# Fitting a nanobody to a charged helical surface

A helical surface crowded with charges poses a chemical problem: polar groups give up water when a binder covers them, and the few hydrophobic side chains offer little to grip. The target here, a histidine-containing phosphotransfer (HPt) domain protein from Microlunatus, presented such a site, with glutamates, aspartates and arginines surrounding a handful of aliphatic residues.

Target sequence: MGAMTDSDRPSPSPEAVFDSISAQAQETNRIRVEALAEVILRSDPTGLSEDDRRQAKDLAHQIAGSAGTFGFDLASEVARQVEQLLLREPDSAQLAELEQQVVELRSALA

Starting nanobody: QVQLQESGGGLVQTGGSLRLSCKASGRTSSLYYMAWSRQAPGKQREFVASILLLLDLTYYSGSVKGRFTVSRDNAKETVYLQMNDLKPEDSAVYYCAASEGIRGARELEVYDYWGRGTQVTVSS

Predicted structure:
Amino acid sequence: MGAMTDSDRPSPSPEAVFDSISAQAQETNRIRVEALAEVILRSDPTGLSEDDRRQAKDLAHQIAGSAGTFGFDLASEVARQVEQLLLREPDSAQLAELEQQVVELRSALA
Amino acid sequence: QVQLQESGGGLVQTGGSLRLSCKASGRTSSLYYMAWSRQAPGKQREFVASILLLLDLTYYSGSVKGRFTVSRDNAKETVYLQMNDLKPEDSAVYYCAASEGIRGARELEVYDYWGRGTQVTVSS
Repeated sequence: MGAMTDSDRPSPSPEAVFDSISAQAQETNRIRVEALAEVILRSDPTGLSEDDRRQAKDLAHQIAGSAGTFGFDLASEVARQVEQLLLREPDSAQLAELEQQVVELRSALA
Repeated sequence: QVQLQESGGGLVQTGGSLRLSCKASGRTSSLYYMAWSRQAPGKQREFVASILLLLDLTYYSGSVKGRFTVSRDNAKETVYLQMNDLKPEDSAVYYCAASEGIRGARELEVYDYWGRGTQVTVSS
């Protein structure tokens, strides 16, 4: 044990550092799912534009990866299903499923 | 508190371009969204475009998509609206807005802070 210096406060444990990074990743994913919901759940009745589809797909991809990395497996799995539905333009049945999955993802990340 | 100051409005011919600016000051670190709206005489204020500041994601109304671009300056807490291919129906007072919420990017009622507006007039 050396003399105490400018860091009289203890350094954070590895567990505390991981918890902080995980919390930041979760906050980013909450923001991402709200952005995803903004595109999917508030689309006008004329359907999902190509630009909106690609944006939503990228958000779902990012959520799935980050959630999976930090052990949020349900959220990661739902996000992957959302991404899959967005690989091509969804038909009306697929759009209804997409909306339901986005609601579920939003809940899982809340 | 957050204060918003728009600039860049003016008179322009149909097919022309303008760039609006909105400078945010005060407690700006609490903001998630900044947006542009517009109001023509006798009409309700309508959403134009917004940007989610953390992710730089942008949203547009159908009437302006492809012609208008919202962007921001990293360091200056300034949001821009580049307006190209302007039409007489784009004539309005344009307002900057900002929100501390993470929902409702296109919903004007979620925006807590509003600027005084800048007039854009597109002549035939």

Every structure and outcome below was computed, and none has been confirmed by experiment. Numbering runs sequentially along each chain, without an antibody scheme.

At the start, the binder's Tyr32 (CDR1) and Leu52, Leu54 and Leu55 (CDR2) surrounded target Ile31. CDR3 faced the target's Glu34, Glu38, Arg42 and Asp52. A script chose the changes, and each variant was built from the running best and compared with it.

## 1. I102L/E107S

With I102L/E107S, both in CDR3, predicted affinity was higher, and the variant became the running best. Leu102 kept the old isoleucine's contact with target Glu34 and also reached Ile31, while Ser107 gave up a salt bridge to target Arg42. Binder Tyr32 gained a hydrogen bond to target Glu27. Better packing may have outweighed the lost ion pair, but neither change was tested alone.

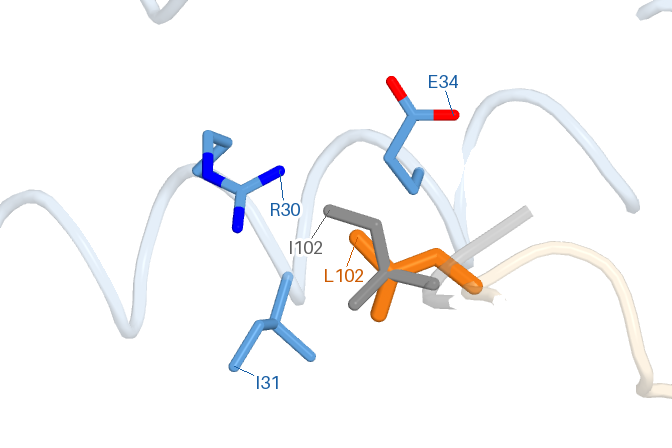
I102L is shown near target Arg30, Ile31 and Glu34, with the old side chain gray, the new one orange and target residues blue. Throughout, dashed lines are the polar contacts of just the one model drawn; the text counts only contacts that most of the models share.

## 2. L57I/A105T

The pair L57I/A105T came out far behind in the prediction. Binder Leu57 (CDR2) had rested against target Leu59, and Ala105 (CDR3) against target Glu38. Both replacements branch close to the backbone, which may have crowded these contacts, although no reliable pose emerged to show it.

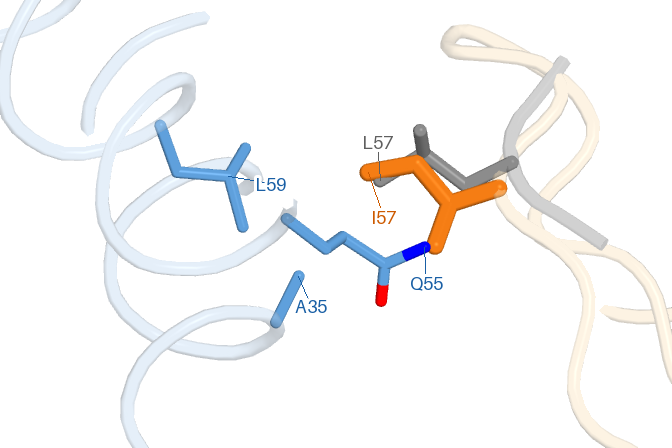
L57I is shown with target Ala35, Gln55 and Leu59.

## 3. R103E

R103E left predicted affinity about the same, and it was not kept. The CDR3 arginine had formed a salt bridge with target Glu34 while lying near the target's own Arg106; glutamate only grazed target Glu38. Losing an attraction and a repulsion together may have balanced out.

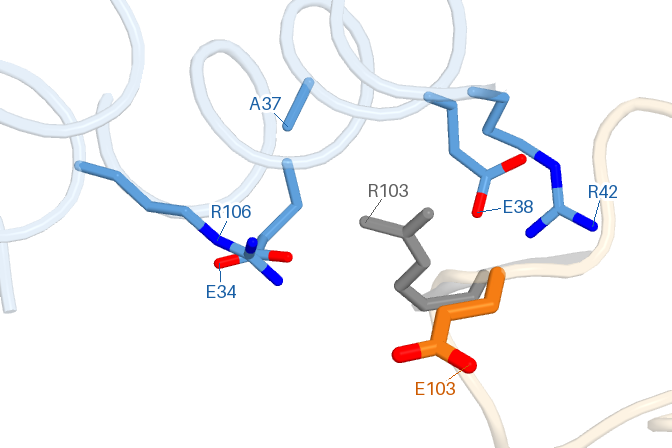
R103E is shown with target Glu34, Glu38 and Arg106.

## 4. R103I/A105G

R103I/A105G was expected to hurt. Ile103 made only glancing contacts in place of the salt bridge, and Gly105 kept a backbone hydrogen bond to target Glu38 but lacked alanine's packing. Hydrogen bonds to target Gln55 appeared, while binder Tyr59 (CDR2) lost its contact there. The missing methyl group was a plausible, unproven cause.

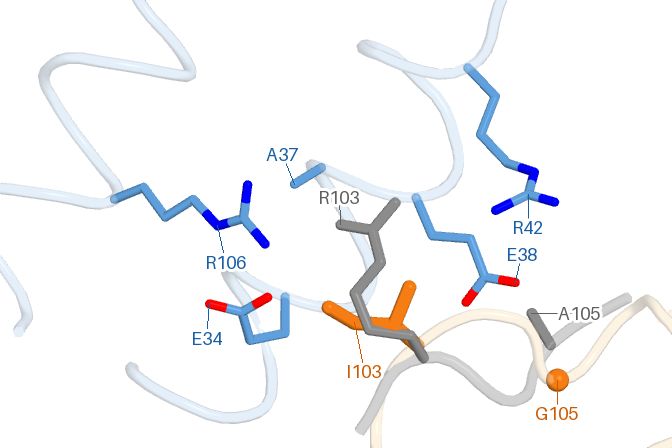
R103I and A105G are shown near target Glu34, Glu38 and Arg42.

## 5. L31I/R103E/S107R

The predicted effect of L31I/R103E/S107R was positive, and all three changes entered the running best. Binder position 31 (CDR1) made no lasting target contact with either side chain, Glu103 again traded its predecessor's salt bridge for a brush with target Glu38, and Arg107 lay near the like-charged target Arg42. These contacts did not explain the gain.

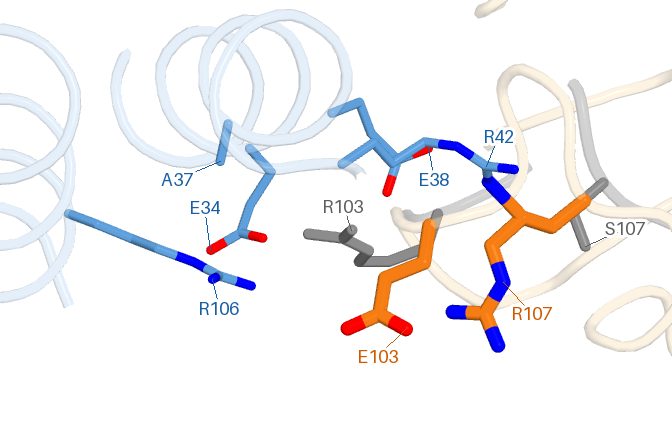
R103E and S107R are shown near target Glu34, Glu38 and Arg42.

## 6. Y32N/E103G/R107S

Predicted affinity was far lower for Y32N/E103G/R107S, which could not be placed on the target with confidence. Binder Tyr32 had covered target Ile31, whereas the two CDR3 residues had made little favorable contact. Replacing the ring with a small amide was therefore the likeliest cause, though it was not isolated.

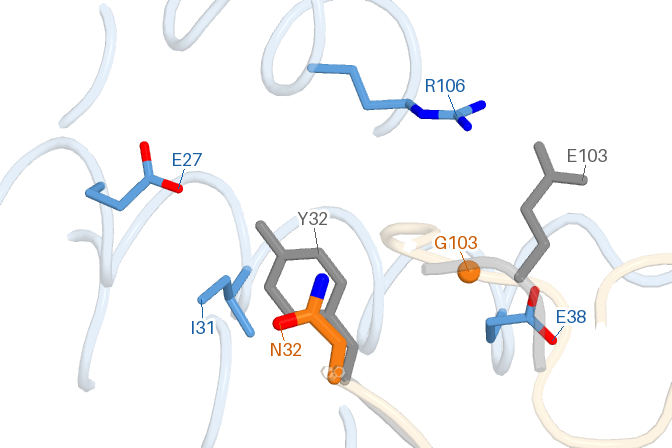
Y32N and E103G are shown with target Glu27, Ile31 and Glu38.

## 7. R107Y

R107Y came out behind in the prediction. Tyrosine lay against target Arg42 and removed the pairing of like charges, which would ordinarily seem favorable. Arginine might instead have suited the site's overall negative charge, but the local contacts gave no explanation.

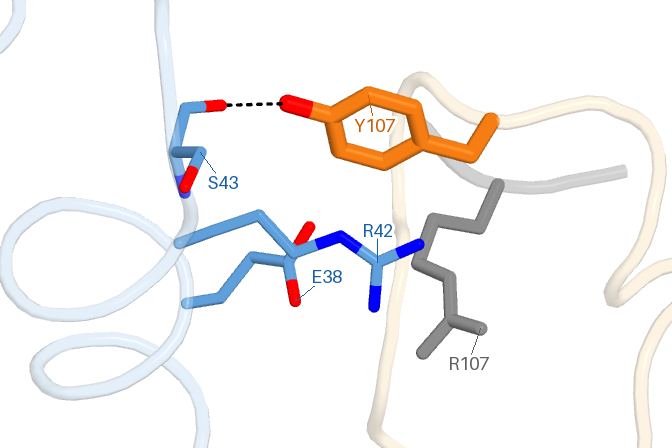
R107Y is shown with target Glu38, Arg42 and Ser43.

## 8. L54Q

L54Q, in CDR2, was expected to help and was carried into the running best. Glutamine lay against target Ile31, as leucine had, with no new hydrogen bond evident. Its methylene groups may have preserved the packing while its amide better tolerated nearby water.

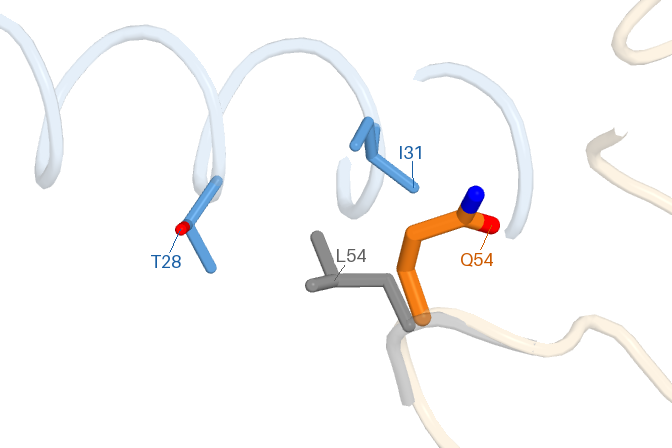
L54Q is shown with target Thr28 and Ile31.

## 9. L102G/E103I/G104D

L102G/E103I/G104D had a strongly negative predicted effect and left the pose uncertain. This rewrite of CDR3 removed the leucine that had lain against target Glu34 and put a carboxylate where glycine had skimmed target Glu38. Lost packing, repulsion or an altered loop could each have contributed.

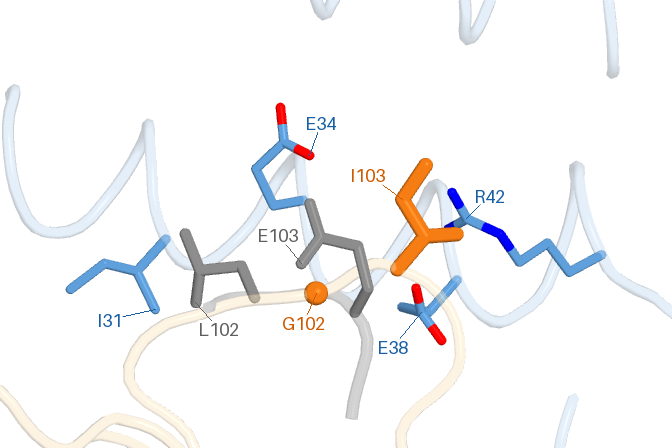
E103I and L102G are overlaid on the earlier design's pose, near target Ile31, Glu34 and Glu38.

## 10. L57H/E103R

With L57H/E103R, predicted affinity was much lower. His57 hydrogen-bonded to target Gln55 but lost leucine's contact with target Leu59, and binder Tyr59 and Lys65 let go of target Gln55 and Asp51, respectively. Arg103 regained its salt bridge to target Glu34. Since the exchange at 103 had earlier been neutral, suspicion fell mainly on the polar histidine.

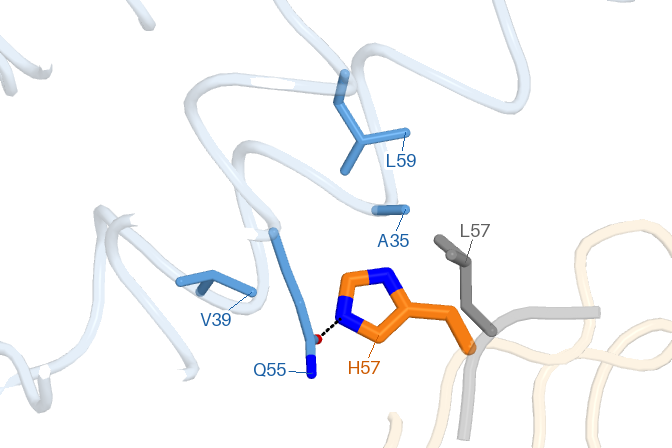
L57H is shown with target Ala35, Val39, Gln55 and Leu59.

## 11. G104I

The single CDR3 change G104I was expected to hurt badly. Ile104 made a backbone hydrogen bond to target Glu38, which glycine had only skimmed, but neighboring Ala105 lost its packing there. The loop may have needed glycine's small size or backbone freedom.

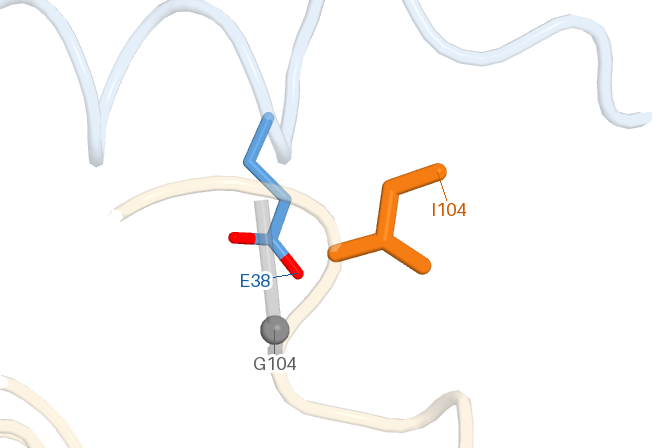
G104I is shown beside target Glu38.

## 12. L55F/L102W/R106Y

L55F/L102W/R106Y fell far behind in the prediction, with no dependable pose. Binder Leu55 had fitted against target Ile31 and Arg32, Leu102 had met target Glu34, and binder Arg106 had paired with target Asp52. The three aromatic rings added bulk and removed a charge, and these effects could not be separated.

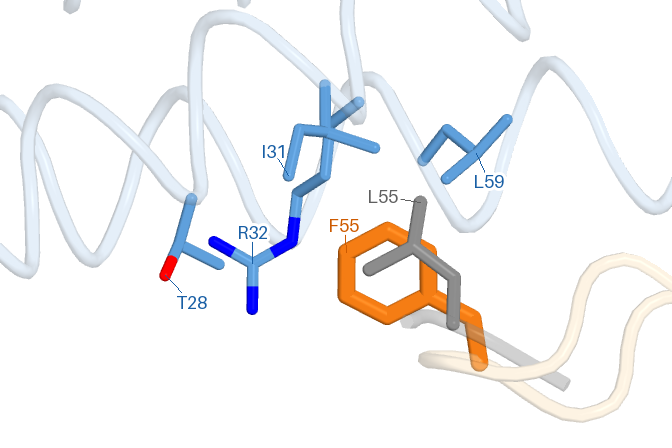
L55F is shown with target Thr28, Ile31, Arg32 and Leu59.

## 13. G104H

For G104H, predicted affinity was lower. Histidine, like glycine, made only marginal contact with target Glu38. It thus offered nothing new at the interface, and the loss again suggested that the loop preferred glycine.

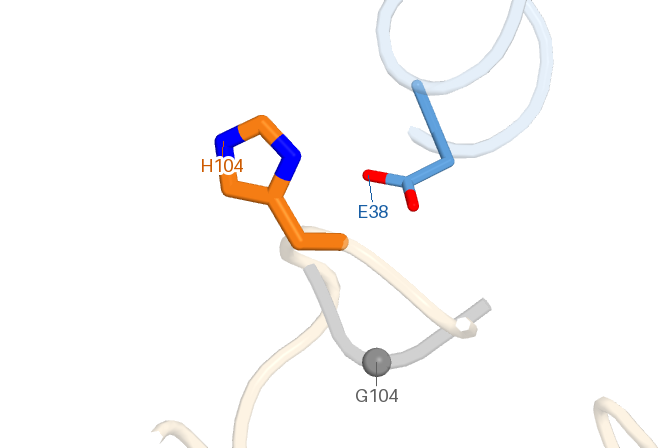
G104H is shown near target Glu38, with the old binder overlaid on the new pose.

## 14. A105H/R106K

The predicted effect of A105H/R106K, in CDR3, was negative. His105 kept alanine's packing on target Glu38 and added a hydrogen bond, but Lys106 did not maintain arginine's salt bridge to target Asp52. Arginine's longer reach and broader charged group may have mattered, although histidine could also have been at fault.

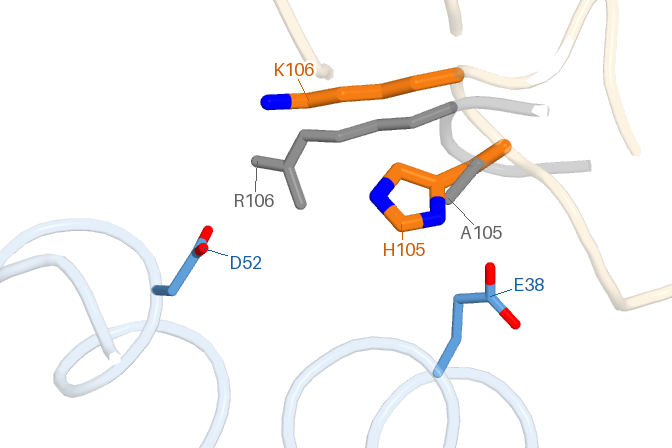
A105H and R106K are shown with target Glu38 and Asp52.

## 15. L52S/L102F/R107N

L52S/L102F/R107N gave much lower predicted affinity and no trustworthy pose. Serine replaced a CDR2 leucine that had helped enclose target Ile31, phenylalanine enlarged the residue facing target Glu34, and asparagine removed the charge near target Arg42. A weakened hydrophobic cluster was one possible reason.

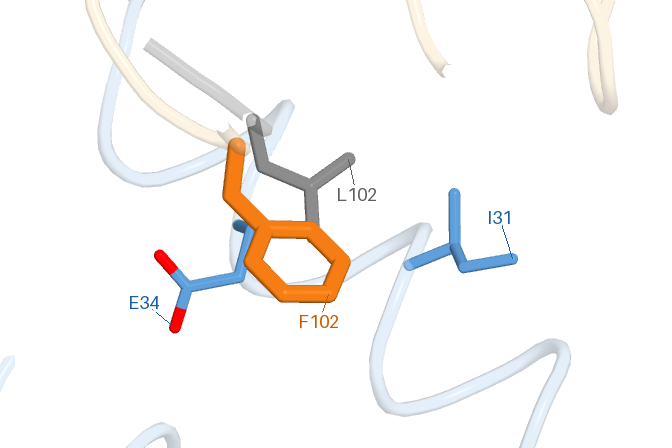
L102F is overlaid on the earlier design's pose, near target Ile31 and Glu34.

## 16. Y32I

On its own, Y32I came out far behind in the prediction. Isoleucine lost tyrosine's contact with target Ile31, and binder Gln54 lost its contact there too. Hydrophobicity alone was apparently insufficient: the ring's reach and broad face seemed to support the cluster, consistent with variant 6.

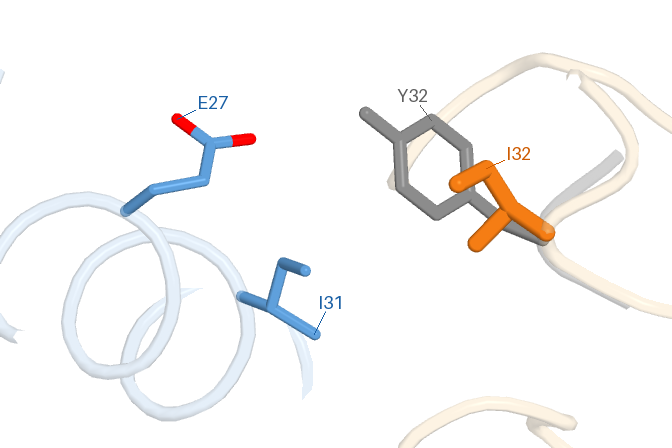
Y32I is shown with target Glu27 and Ile31.

## 17. L55E/R107E

L55E/R107E was expected to hurt severely. Glu55 formed a salt bridge with target Arg32 but gave up leucine's packing on target Ile31, while Glu107 found no stable partner. Binder Tyr59 also left target Gln55. Lost hydrophobic contact, added negative charge against an acidic site, or both may have outweighed the new ion pair.

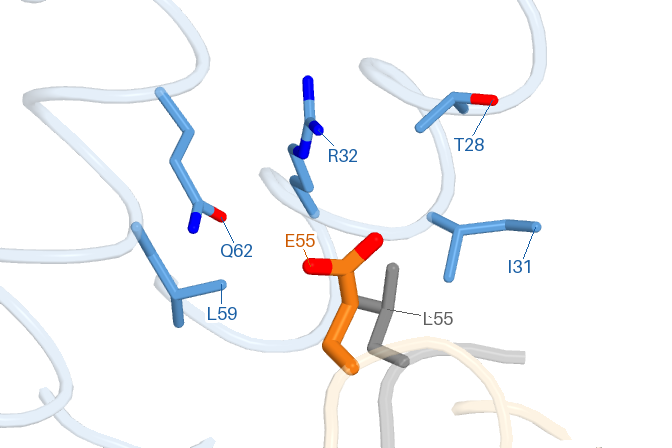
L55E is shown with target Ile31, Arg32 and Leu59.

## 18. L102F/G104R

L102F/G104R had a large negative predicted effect. Phe102 extended its contact from target Glu34 to Ile31, and Arg104 engaged target Glu38 and Asp52 while approaching the like-charged Arg42. However, binder Leu52 lost target Ile31, and Ala105 lost its packing on target Glu38. The bulkier newcomers seemed to displace established contacts.

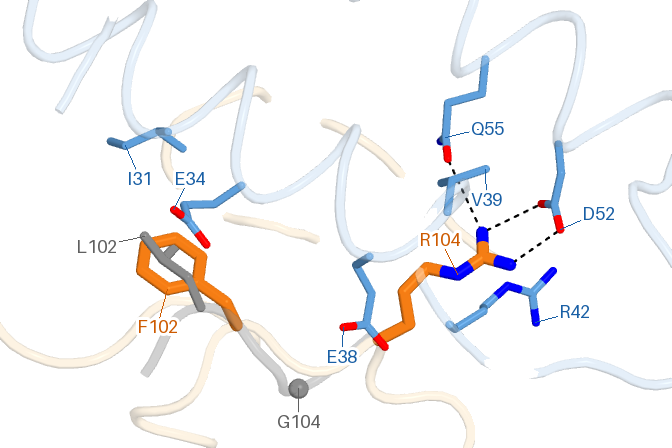
L102F and G104R are shown with target Ile31, Glu34, Glu38, Arg42 and Asp52.

## 19. L57V/G104D

Predicted affinity was far lower with L57V/G104D. The shorter Val57 touched target Ala35 and Leu59 but no longer Gln55, and Asp104 placed its charge beside target Glu38. The pose shifted, separating binder Gln54 from target Ile31 and binder Tyr59 from target Gln55. Either change could have been responsible.

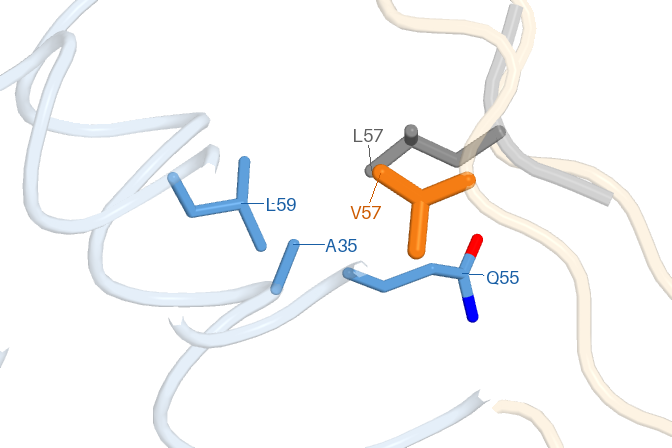
L57V is shown with target Ala35, Gln55 and Leu59.

## What the predictions favor

The best design overall was variant 8, carrying L31I/L54Q/I102L/R103E/E107R relative to the start. Its predicted affinity was far higher than the starting nanobody's, and its interface was modelled with confidence.

Final nanobody: QVQLQESGGGLVQTGGSLRLSCKASGRTSSIYYMAWSRQAPGKQREFVASILLQLDLTYYSGSVKGRFTVSRDNAKETVYLQMNDLKPEDSAVYYCAASEGLEGARRLEVYDYWGRGTQVTVSS

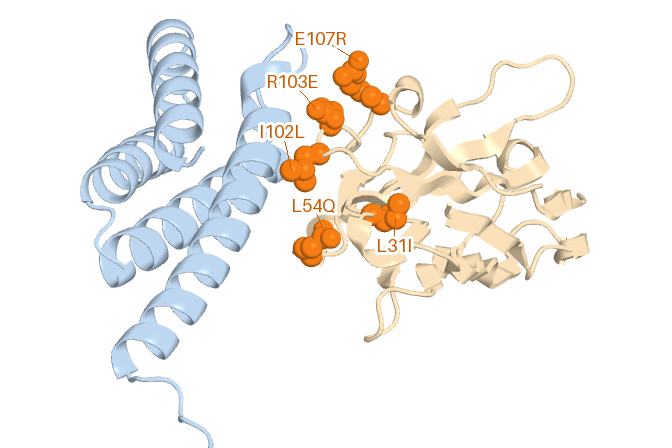
The final complex is shown with the target pale blue, the binder pale orange and side chains that differ from the start as orange spheres.

The predictions favored enclosing target Ile31 with the binder's aromatic Tyr32, aliphatic Leu52 and Leu55, and Gln54, where an amide outperformed leucine. Nearby, binder Leu57 covered target Gln55 and Leu59, Tyr59 hydrogen-bonded to target Gln55, and framework Lys65 paired with target Asp51. Every variant that replaced Leu57 fared much worse, although each carried a second change.

In CDR3, the favored pattern was leucine at 102 against target Glu34, glycine at 104, a small alanine at 105 against target Glu38, and arginine at 106 for target Asp52. Position 103 accepted either charge, and arginine beat tyrosine at 107 for unclear reasons. The predictions argued against giving position 104 a side chain, removing the ring at 32, and trading established packing for a new hydrogen bond or salt bridge.